# Fitting a minibinder to a bacterial DNA alkylation repair enzyme

How does a small protein cover a surface that is both oily and charged? This site on a bacterial DNA alkylation repair enzyme mixes aromatic and aliphatic side chains with acidic and basic ones. A binder must bury the former without stranding the latter away from water or a polar partner.

Target sequence: MTARPTLTAHLIESITVLSVWTGTDSERIRRFTSEALCPRGVWAKHIAALKHDPELGLQILEPLRSDTSRYVQDSVANWINDASKTQPEWVGQFADRWLQESPTPETTRIVSRGLRSIRD

Starting binder: RTKKEKKLLKSMIRLLKILPKVNPDLSSEMQGKYDKAYKHFESALNGDSEVSLEKLFSDFEDFYYEIKKINRKEDDEEEEEEDEEEEEEEEE

The two are predicted to dock like this:
């Protein structure tokens, strides 16, 4: 039996809303967007899709990829690290893309910390 | 409030409405906390309140983490039971 469509629709709506929050001035709000869609968040308890299709969460991570707050950077890096344990090739590919598109110290710190389990 | 701030408030309300839908067994106490938070956000959107976006988000976050705490307690209880359920059905 597939995932329930109602929960999937709520997940997609939540991702859309949270992507707006990534543009706020508050580092607390920006960090929450990364925390909410992690495997241990409220949505992931009921939606296996977040565990098996990390691209669903990428909409939230993309605006945060060069965030100036270490508080946000650490949360994004931890998300990447967790995802790299099950999807190492996919994570490596988007992380390399991030470094090419956003060659900033902030992006470098995030990627370096996030890939620590699969790269030196 | 600016146009960006109103858009943020509307999105907070949308997300606040989703939380009970993905957690359908909220107690009456939690439903009351939801109703209170929802009214605070509505008042802020209508211009009836000067409460900062940070305070409103703090209220939303409190509600979110109370749900998360309940979910963790259920997870702990389920882990104790799962060790005995893994062999109940044969395949093929």
């Amino acid at each position: 039996m597939t995932a329930r469509p109602t929960l999937t629709a709520h997940l997609i709506e939540s991702i859309t809303v949270l992507s707006v929050w990534t543009g706020t001035d508050s580092e607390r709000i920006r960090r929450f967007t990364s925390e909410a869609l992690c495997p241990r968040g409220v949505w992931a308890k009921h939606i296996a899709a977040l565990k098996h299709d990390p691209e669903l969460g990428l909409q939230i991570l993309e605006p945060l990829r060069s965030d100036t707050s270490r508080y946000v950077q650490d949360s994004v890096a931890n998300w990447i690290n967790d995802a790299s344990k099950t999807q190492p090739e996919w994570v490596g590919q988007f992380a390399d893309r991030w470094l090419q598109e956003s060659p900033t110290p902030e992006t470098t710190r995030i990627v370096s910390r996030g890939l620590r389990s699969i790269r030196d | 409030r600016t146009k960006k701030e109103k858009k943020l408030l509307k999105s907070m309300i949308r997300l606040l409405k989703i939380l009970p839908k993905v957690n359908p067994d909220l107690s009456s106490e939690m439903q009351g906390k939801y109703d209170k938070a929802y009214k605070h956000f509505e008042s802020a959107l209508n211009g009836d309140s000067e409460v900062s976006l940070e305070k409103l988000f703090s209220d939303f976050e409190d509600f979110y983490y109370e749900i998360k705490k309940i979910n963790r307690k259920e997870d702990d209880e389920e882990e104790e039971e799962e060790d005995e359920e893994e062999e109940e059905e044969e395949e093929e």

The structures and binding effects here are model predictions, and experiments might show something different.

The 92-residue binder meets the target mainly through its first and third helices. Every replacement is made in the binder, and each design is compared with the parent sequence, meaning the best one so far.

## 1. K21Q, F57K and E61K

Do K21Q, F57K and E61K improve or worsen binding?

Result: They greatly worsen predicted binding, and the model cannot place the binder reliably. In the parent sequence, Lys21 rests on target His10, Phe57 lies against target Trp21, Arg28, Ile29 and Phe32, and Glu61 pairs with target Arg28. Lysines at 57 and 61 plausibly bring repulsion near that arginine, though the three effects cannot be separated.

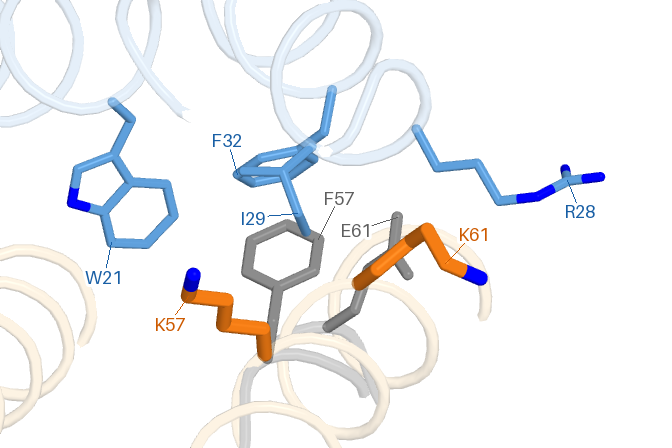
F57K and E61K beside target Trp21, Arg28, Ile29 and Phe32, with old side chains gray, new ones orange and target residues blue. Here and below, any dashes link polar atoms that lie close in one sampled model; only those that persist from model to model count as bonds in the text.

## 2. L8P and N23S

Are L8P and N23S tolerated without loss of affinity?

Result: No, predicted affinity falls. Binder position 8 trades target Trp21 for Thr24, loop position 23 still only grazes the target, and binder Tyr64 loses its hydrogen bond to the backbone of target Val42. Proline may disturb the first helix, but it is not tested alone.

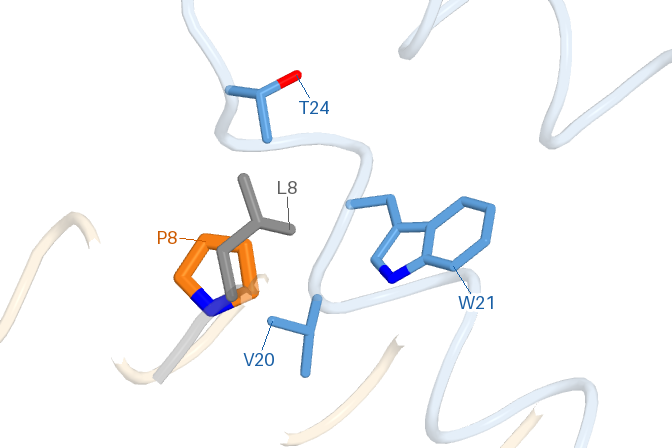
L8P near target Val20, Trp21 and Thr24.

## 3. S11W and Y64L

Would S11W and Y64L make this binder worse or better?

Result: Much worse, by prediction, with no dependable binding arrangement. Binder Ser11 originally hydrogen-bonds to target Trp21, while Tyr64 sits against target Phe32, Val42 and Trp43. Tryptophan may crowd the serine's space, and leucine offers neither tyrosine's ring nor its hydroxyl.

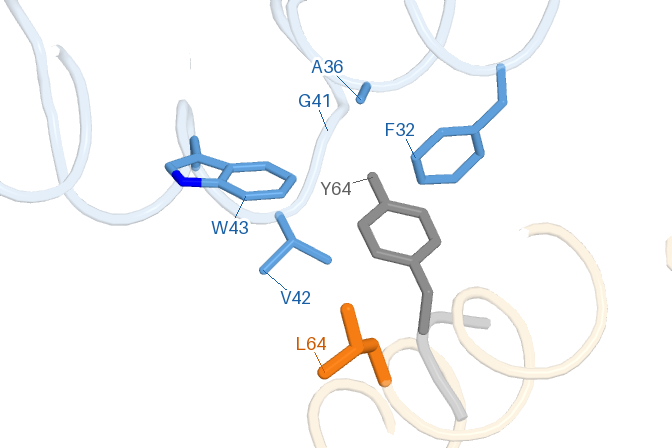
Y64L near target Phe32, Val42 and Trp43, with the variant overlaid on the earlier design's pose.

## 4. N23F

Would you expect N23F to help the binder engage the target?

Result: Yes, it is predicted to help, and it is carried forward. Binder Asn23 only brushes target Val42 and His46, whereas phenylalanine settles against both and against target Trp43. Covering this largely nonpolar patch apparently outweighs the contacts that binder Tyr64 and Ile67 lose with target Val42.

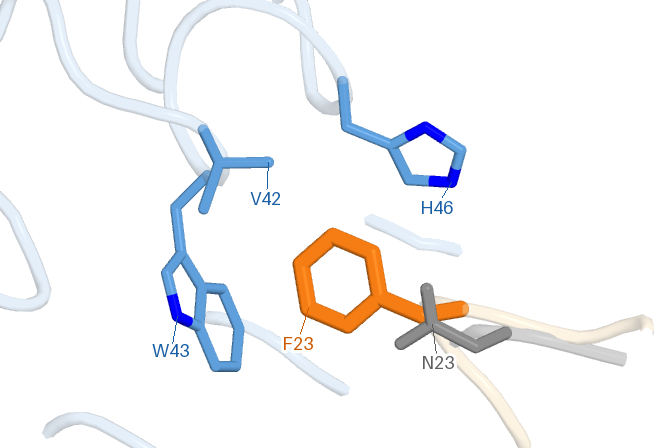
N23F beside target Val42, Trp43 and His46.

## 5. I18Q

Is the I18Q design better, worse or the same as the parent sequence?

Result: Worse, in computed binding. Binder Ile18 leans on target His10 and Glu13. Glutamine keeps the Glu13 contact and hydrogen-bonds to His10, but binder Ser11 and Arg14 lose some packing. A new hydrogen bond may not repay the cost of taking a polar group out of water.

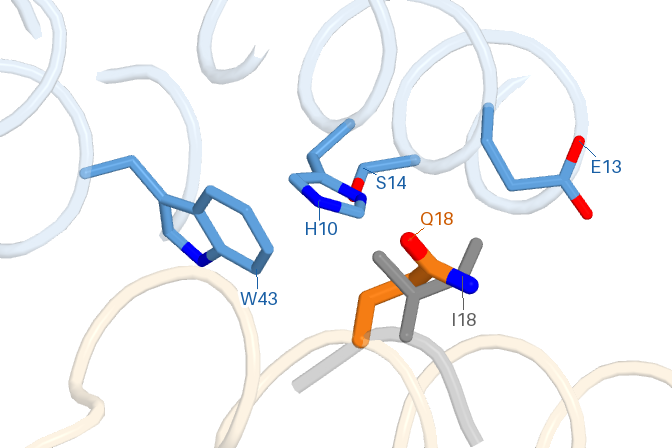
I18Q among target His10, Glu13, Ser14 and Trp43.

## 6. M12F and E86K

Do M12F and E86K strengthen or weaken binding?

Result: They strengthen predicted binding, and both join the parent sequence. Binder Met12 touches target Trp21; phenylalanine keeps that contact and reaches target Ile29 too. Binder position 86 makes no lasting contact either way, so the ring is the likelier contributor, although neither replacement is isolated.

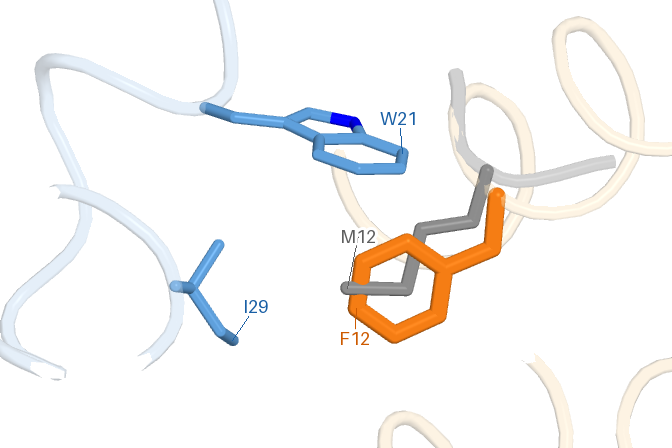
M12F against target Trp21 and Ile29.

## 7. L16M and E61I

Can the binder take L16M and E61I without losing affinity?

Result: No, predicted affinity drops sharply. Binder position 16 stays off the interface. Ile61 lies against target Phe32 but cannot reproduce Glu61's salt bridge to target Arg28, and binder Tyr64 loses the hydrogen bond it now makes to target Trp43. The missing charge pair is a plausible cause, though Met16 could affect the fold.

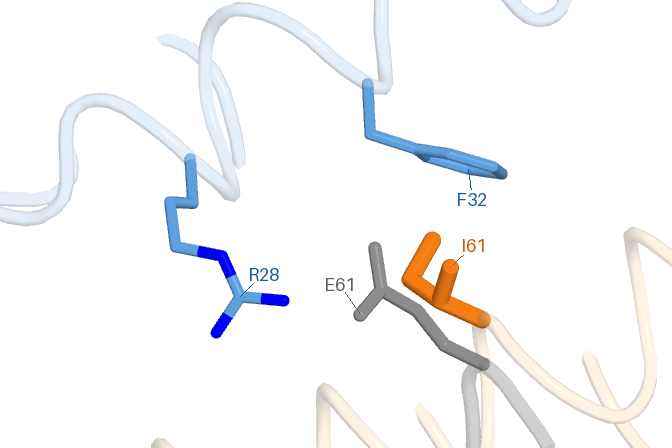
E61I near target Arg28 and Phe32.

## 8. F12Y, L15V and L19K

Hypothetically, would F12Y, L15V and L19K make binding worse or better?

Result: Far worse, the model predicts, and it finds no convincing complex. In the parent sequence, Phe12 and Leu15 both touch target Trp21, and Leu19 touches target Trp43. An added hydroxyl, a shorter side chain and a new charge could each spoil this nonpolar packing.

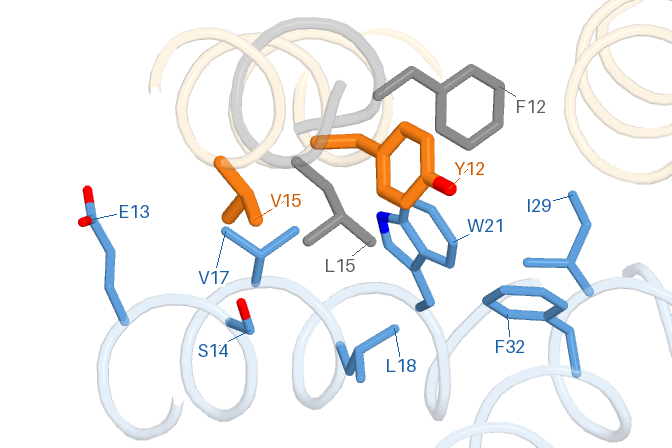
L15V and F12Y near target Val17, Leu18, Trp21 and Ile29, with the variant overlaid on the earlier design's pose.

## 9. F57A and E61A

Should F57A and E61A help the binder engage the target?

Result: No, they are expected to hinder it severely. Of Phe57's partners, target Arg28, Ile29 and Phe32, binder Ala57 keeps only Ile29. Binder Ala61 forms no salt bridge and scarcely reaches target Arg28. New contacts elsewhere apparently cannot make up for a missing ring and charge.

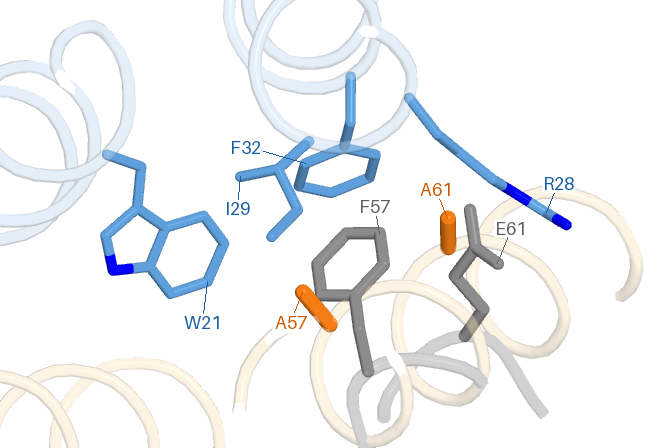
F57A and E61A facing target Trp21, Arg28, Ile29 and Phe32.

## 10. I18E and F57H

How does the design with I18E and F57H compare with the parent sequence?

Result: Its predicted binding is much worse, and its placement is uncertain. Binder Glu18 would put an acid beside target Glu13, while His57 would offer a smaller, more polar ring to target Ile29 and Phe32. Either could be responsible.

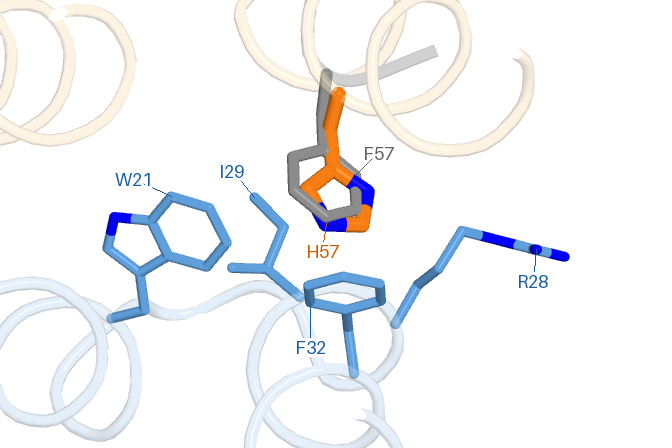
F57H near target Trp21, Arg28, Ile29 and Phe32.

## 11. R14A, E61R and Y64F

Do R14A, E61R and Y64F improve or worsen binding?

Result: They worsen it greatly in the prediction. Binder Ala14 gives up the salt bridge to target Glu13, and Arg61 pairs with target Glu35 instead of Arg28. Binder Phe64 nestles against target Phe32, Ala36 and Trp43 but loses the hydrogen bond to Trp43. The new contacts seem not to cover these combined losses.

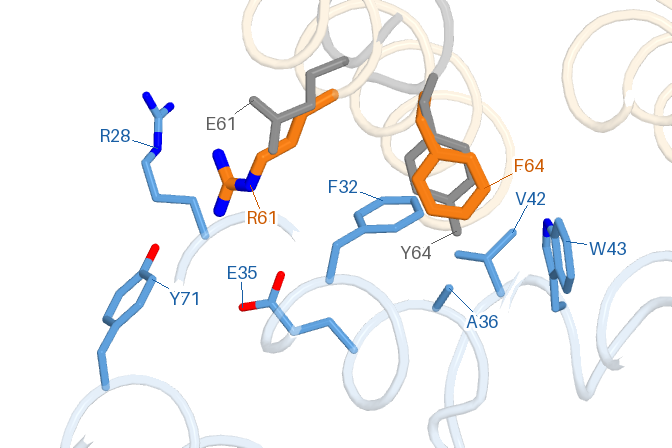
Y64F and E61R among target Arg28, Phe32, Glu35, Ala36 and Trp43.

## 12. F57N

Is F57N tolerated without loss of affinity?

Result: No, the predicted loss is large, and no reliable complex emerges. This design isolates binder position 57. Small, polar asparagine probably cannot cover target Ile29, Phe32 and the stem of Arg28 as phenylalanine does, which fits the poor showing of the designs with lysine, alanine or histidine here.

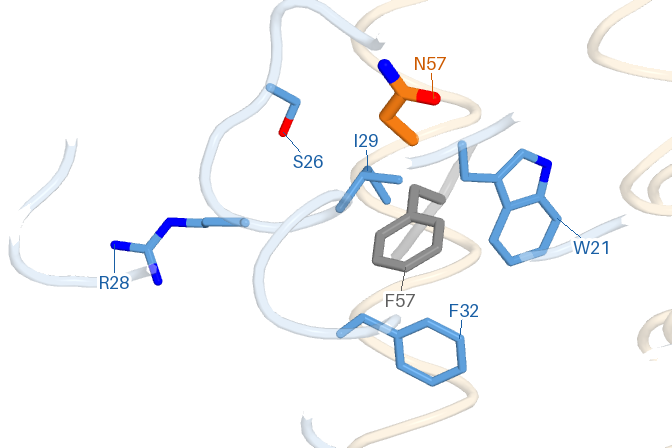
F57N beside target Trp21, Arg28, Ile29 and Phe32.

## 13. F12I and E61P

Would F12I and E61P leave this binder worse off or better?

Result: Far worse off in modelled binding, with its position on the target unresolved. Binder Ile12 lacks the ring that spans target Trp21 and Ile29. Pro61 removes the acid that pairs with target Arg28 and may also bend the binder's third helix.

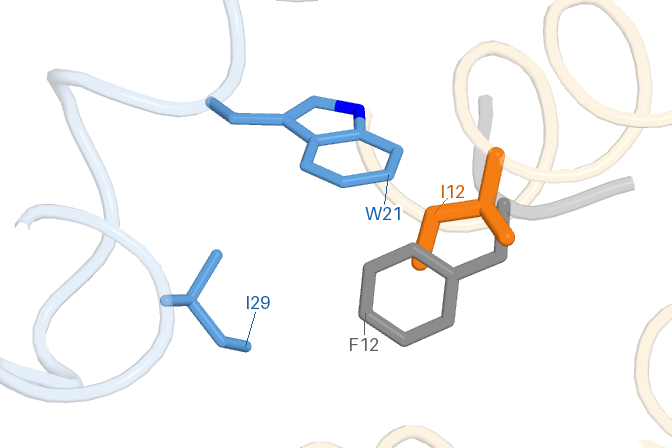
F12I near target Trp21 and Ile29.

## 14. L15F, S58N and E90Y

Would you expect L15F, S58N and E90Y to help engagement?

Result: Yes, they are predicted to help, and all three are kept. In the parent sequence, Leu15 touches target Ser14 and Trp21; phenylalanine also reaches target Val17, Leu18, Phe32 and Trp43. Binder Asn58 preserves serine's hydrogen bond to target Arg28, and position 90 stays clear of the target. Fuller nonpolar packing is the likeliest explanation, though L15F is never tried alone.

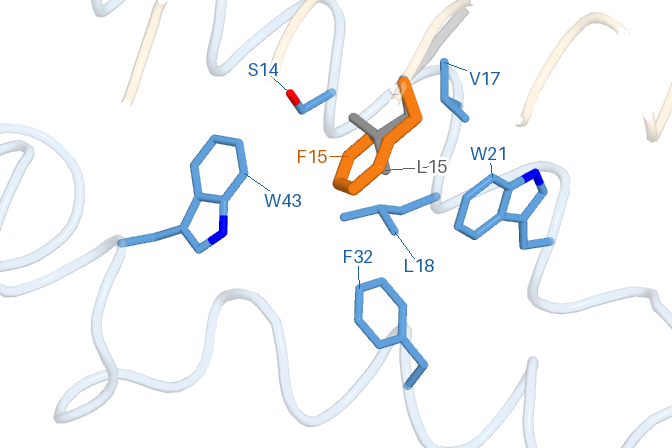
L15F among target Ser14, Val17, Leu18, Trp21, Phe32 and Trp43.

## 15. K68R and E92Q

Is the design with K68R and E92Q better, worse or the same as the parent sequence?

Result: About the same in predicted binding, so neither is kept. Binder Lys68 only skims target Glu35 and Val42, and arginine, with the same charge, skims Glu35. Binder position 92 has no persistent contact.

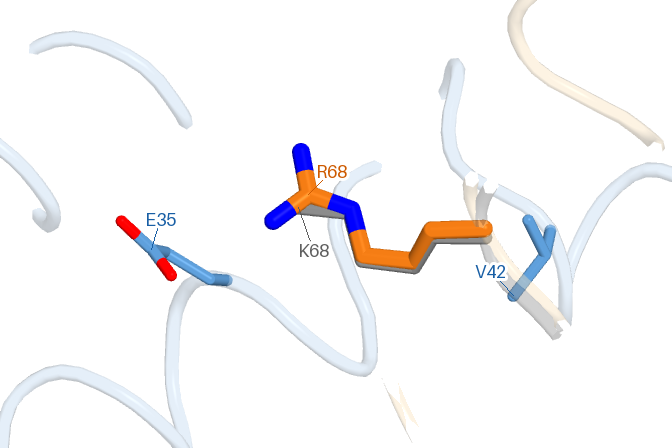
K68R near target Glu35 and Val42.

## 16. K68R, N71V and E92Q

Do K68R, N71V and E92Q together improve or worsen binding?

Result: They worsen computed binding greatly. Only N71V separates this design from the previous one, so it accounts for the drop in this background. Binder Val71 touches target Val42 just as asparagine does, and Arg68 now touches it too. Binder Arg72 comes close to target Lys45, a possible repulsion, but the contacts do not clearly explain so large a loss.

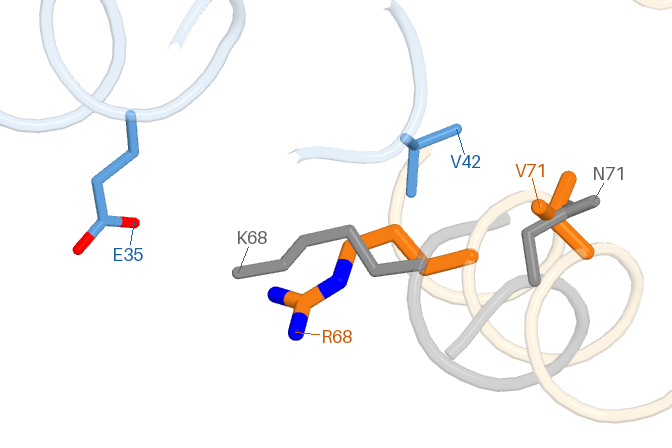
N71V and K68R near target Glu35 and Val42.

## 17. E92Q

Is E92Q alone tolerated without loss of affinity?

Result: Yes, predicted affinity is about unchanged, and the parent sequence stands. The binder's last residue has no steady contact with the target, charged or neutral.

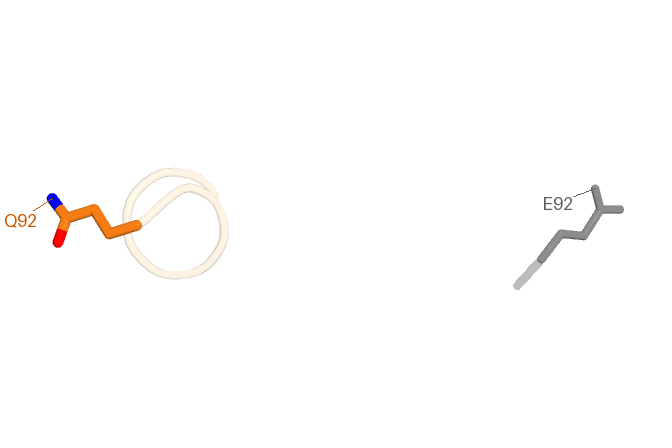
E92Q, with the old binder overlaid on the new pose and no target residue close enough to draw.

## 18. V22A

Would V22A make this binder worse or better?

Result: Worse, according to the model. Binder Ala22 still touches target His10 and Trp43, as valine does, but binder Leu19 loses its contact with Trp43. The smaller side chain probably leaves this corner less snugly filled.

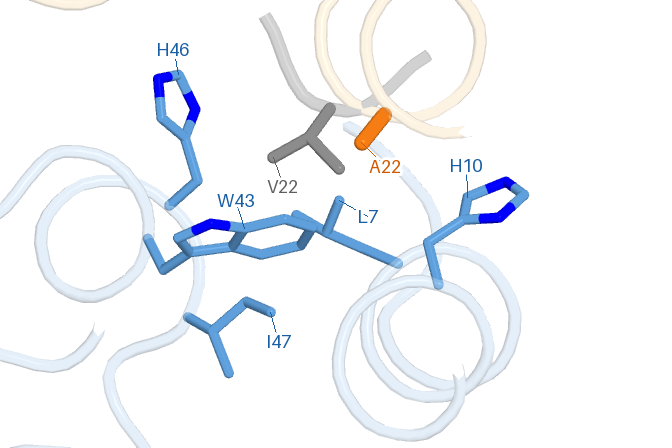
V22A near target Leu7, His10 and Trp43.

## 19. D75N

Would you expect D75N to help the binder engage the target?

Result: No, predicted engagement seems unaffected, and the replacement is not kept. Binder Asp75 forms a salt bridge with target Lys45, whereas asparagine simply rests against it. This pair may be so exposed to water that it contributes little.

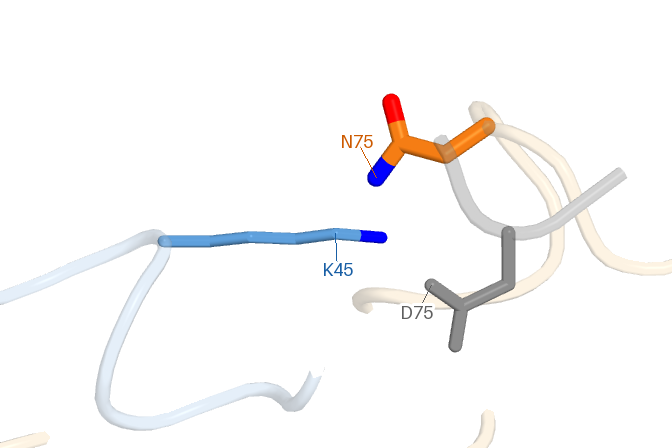
D75N beside target Lys45, with the old binder overlaid on the new pose.

## What this target wants

Design 14 is the best overall, carrying M12F, L15F, N23F, S58N, E86K and E90Y. It is predicted to bind far better than the starting binder, with a confidently modelled interface.

Final binder: RTKKEKKLLKSFIRFLKILPKVFPDLSSEMQGKYDKAYKHFESALNGDSEVSLEKLFNDFEDFYYEIKKINRKEDDEEEEEEDEEKEEEYEE

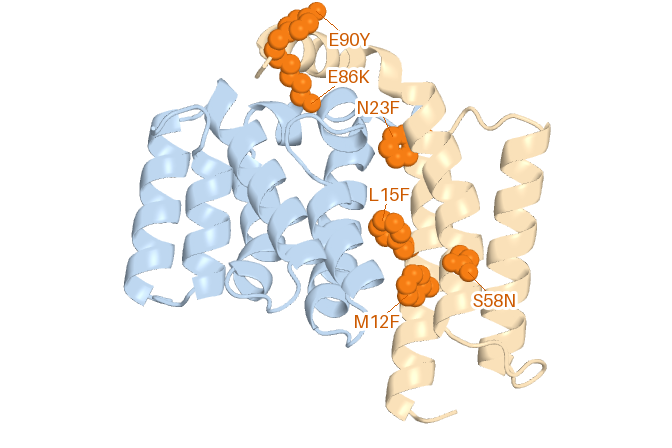
The final complex, with the target pale blue, the binder pale orange and side chains that differ from the start as orange spheres.

The predictions favor large nonpolar side chains over the target's Trp21, Ile29, Phe32 and Trp43. Phenylalanine at binder positions 23 and 57 has the most direct support, while its value at 12 and 15 is inferred from combined replacements. Binder Phe60 and Leu19 add to this surface, and Ile18 and Val22 fare better than a polar and a smaller substitute, respectively.

Around that core, the predictions favor keeping binder Glu61 opposite target Arg28 and Tyr64 hydrogen-bonded to target Trp43, though neither is ever changed alone. Binder Ser11, Arg14 and Asn58 supply further polar contacts, and position 71 does better with asparagine than valine. Lysine or arginine serves at binder position 68, and the charges at 75 and 92 seem dispensable.

What the predictions discourage is shrinking the nonpolar side chains, making them polar or charged, and, less certainly, putting proline in the contacting helices.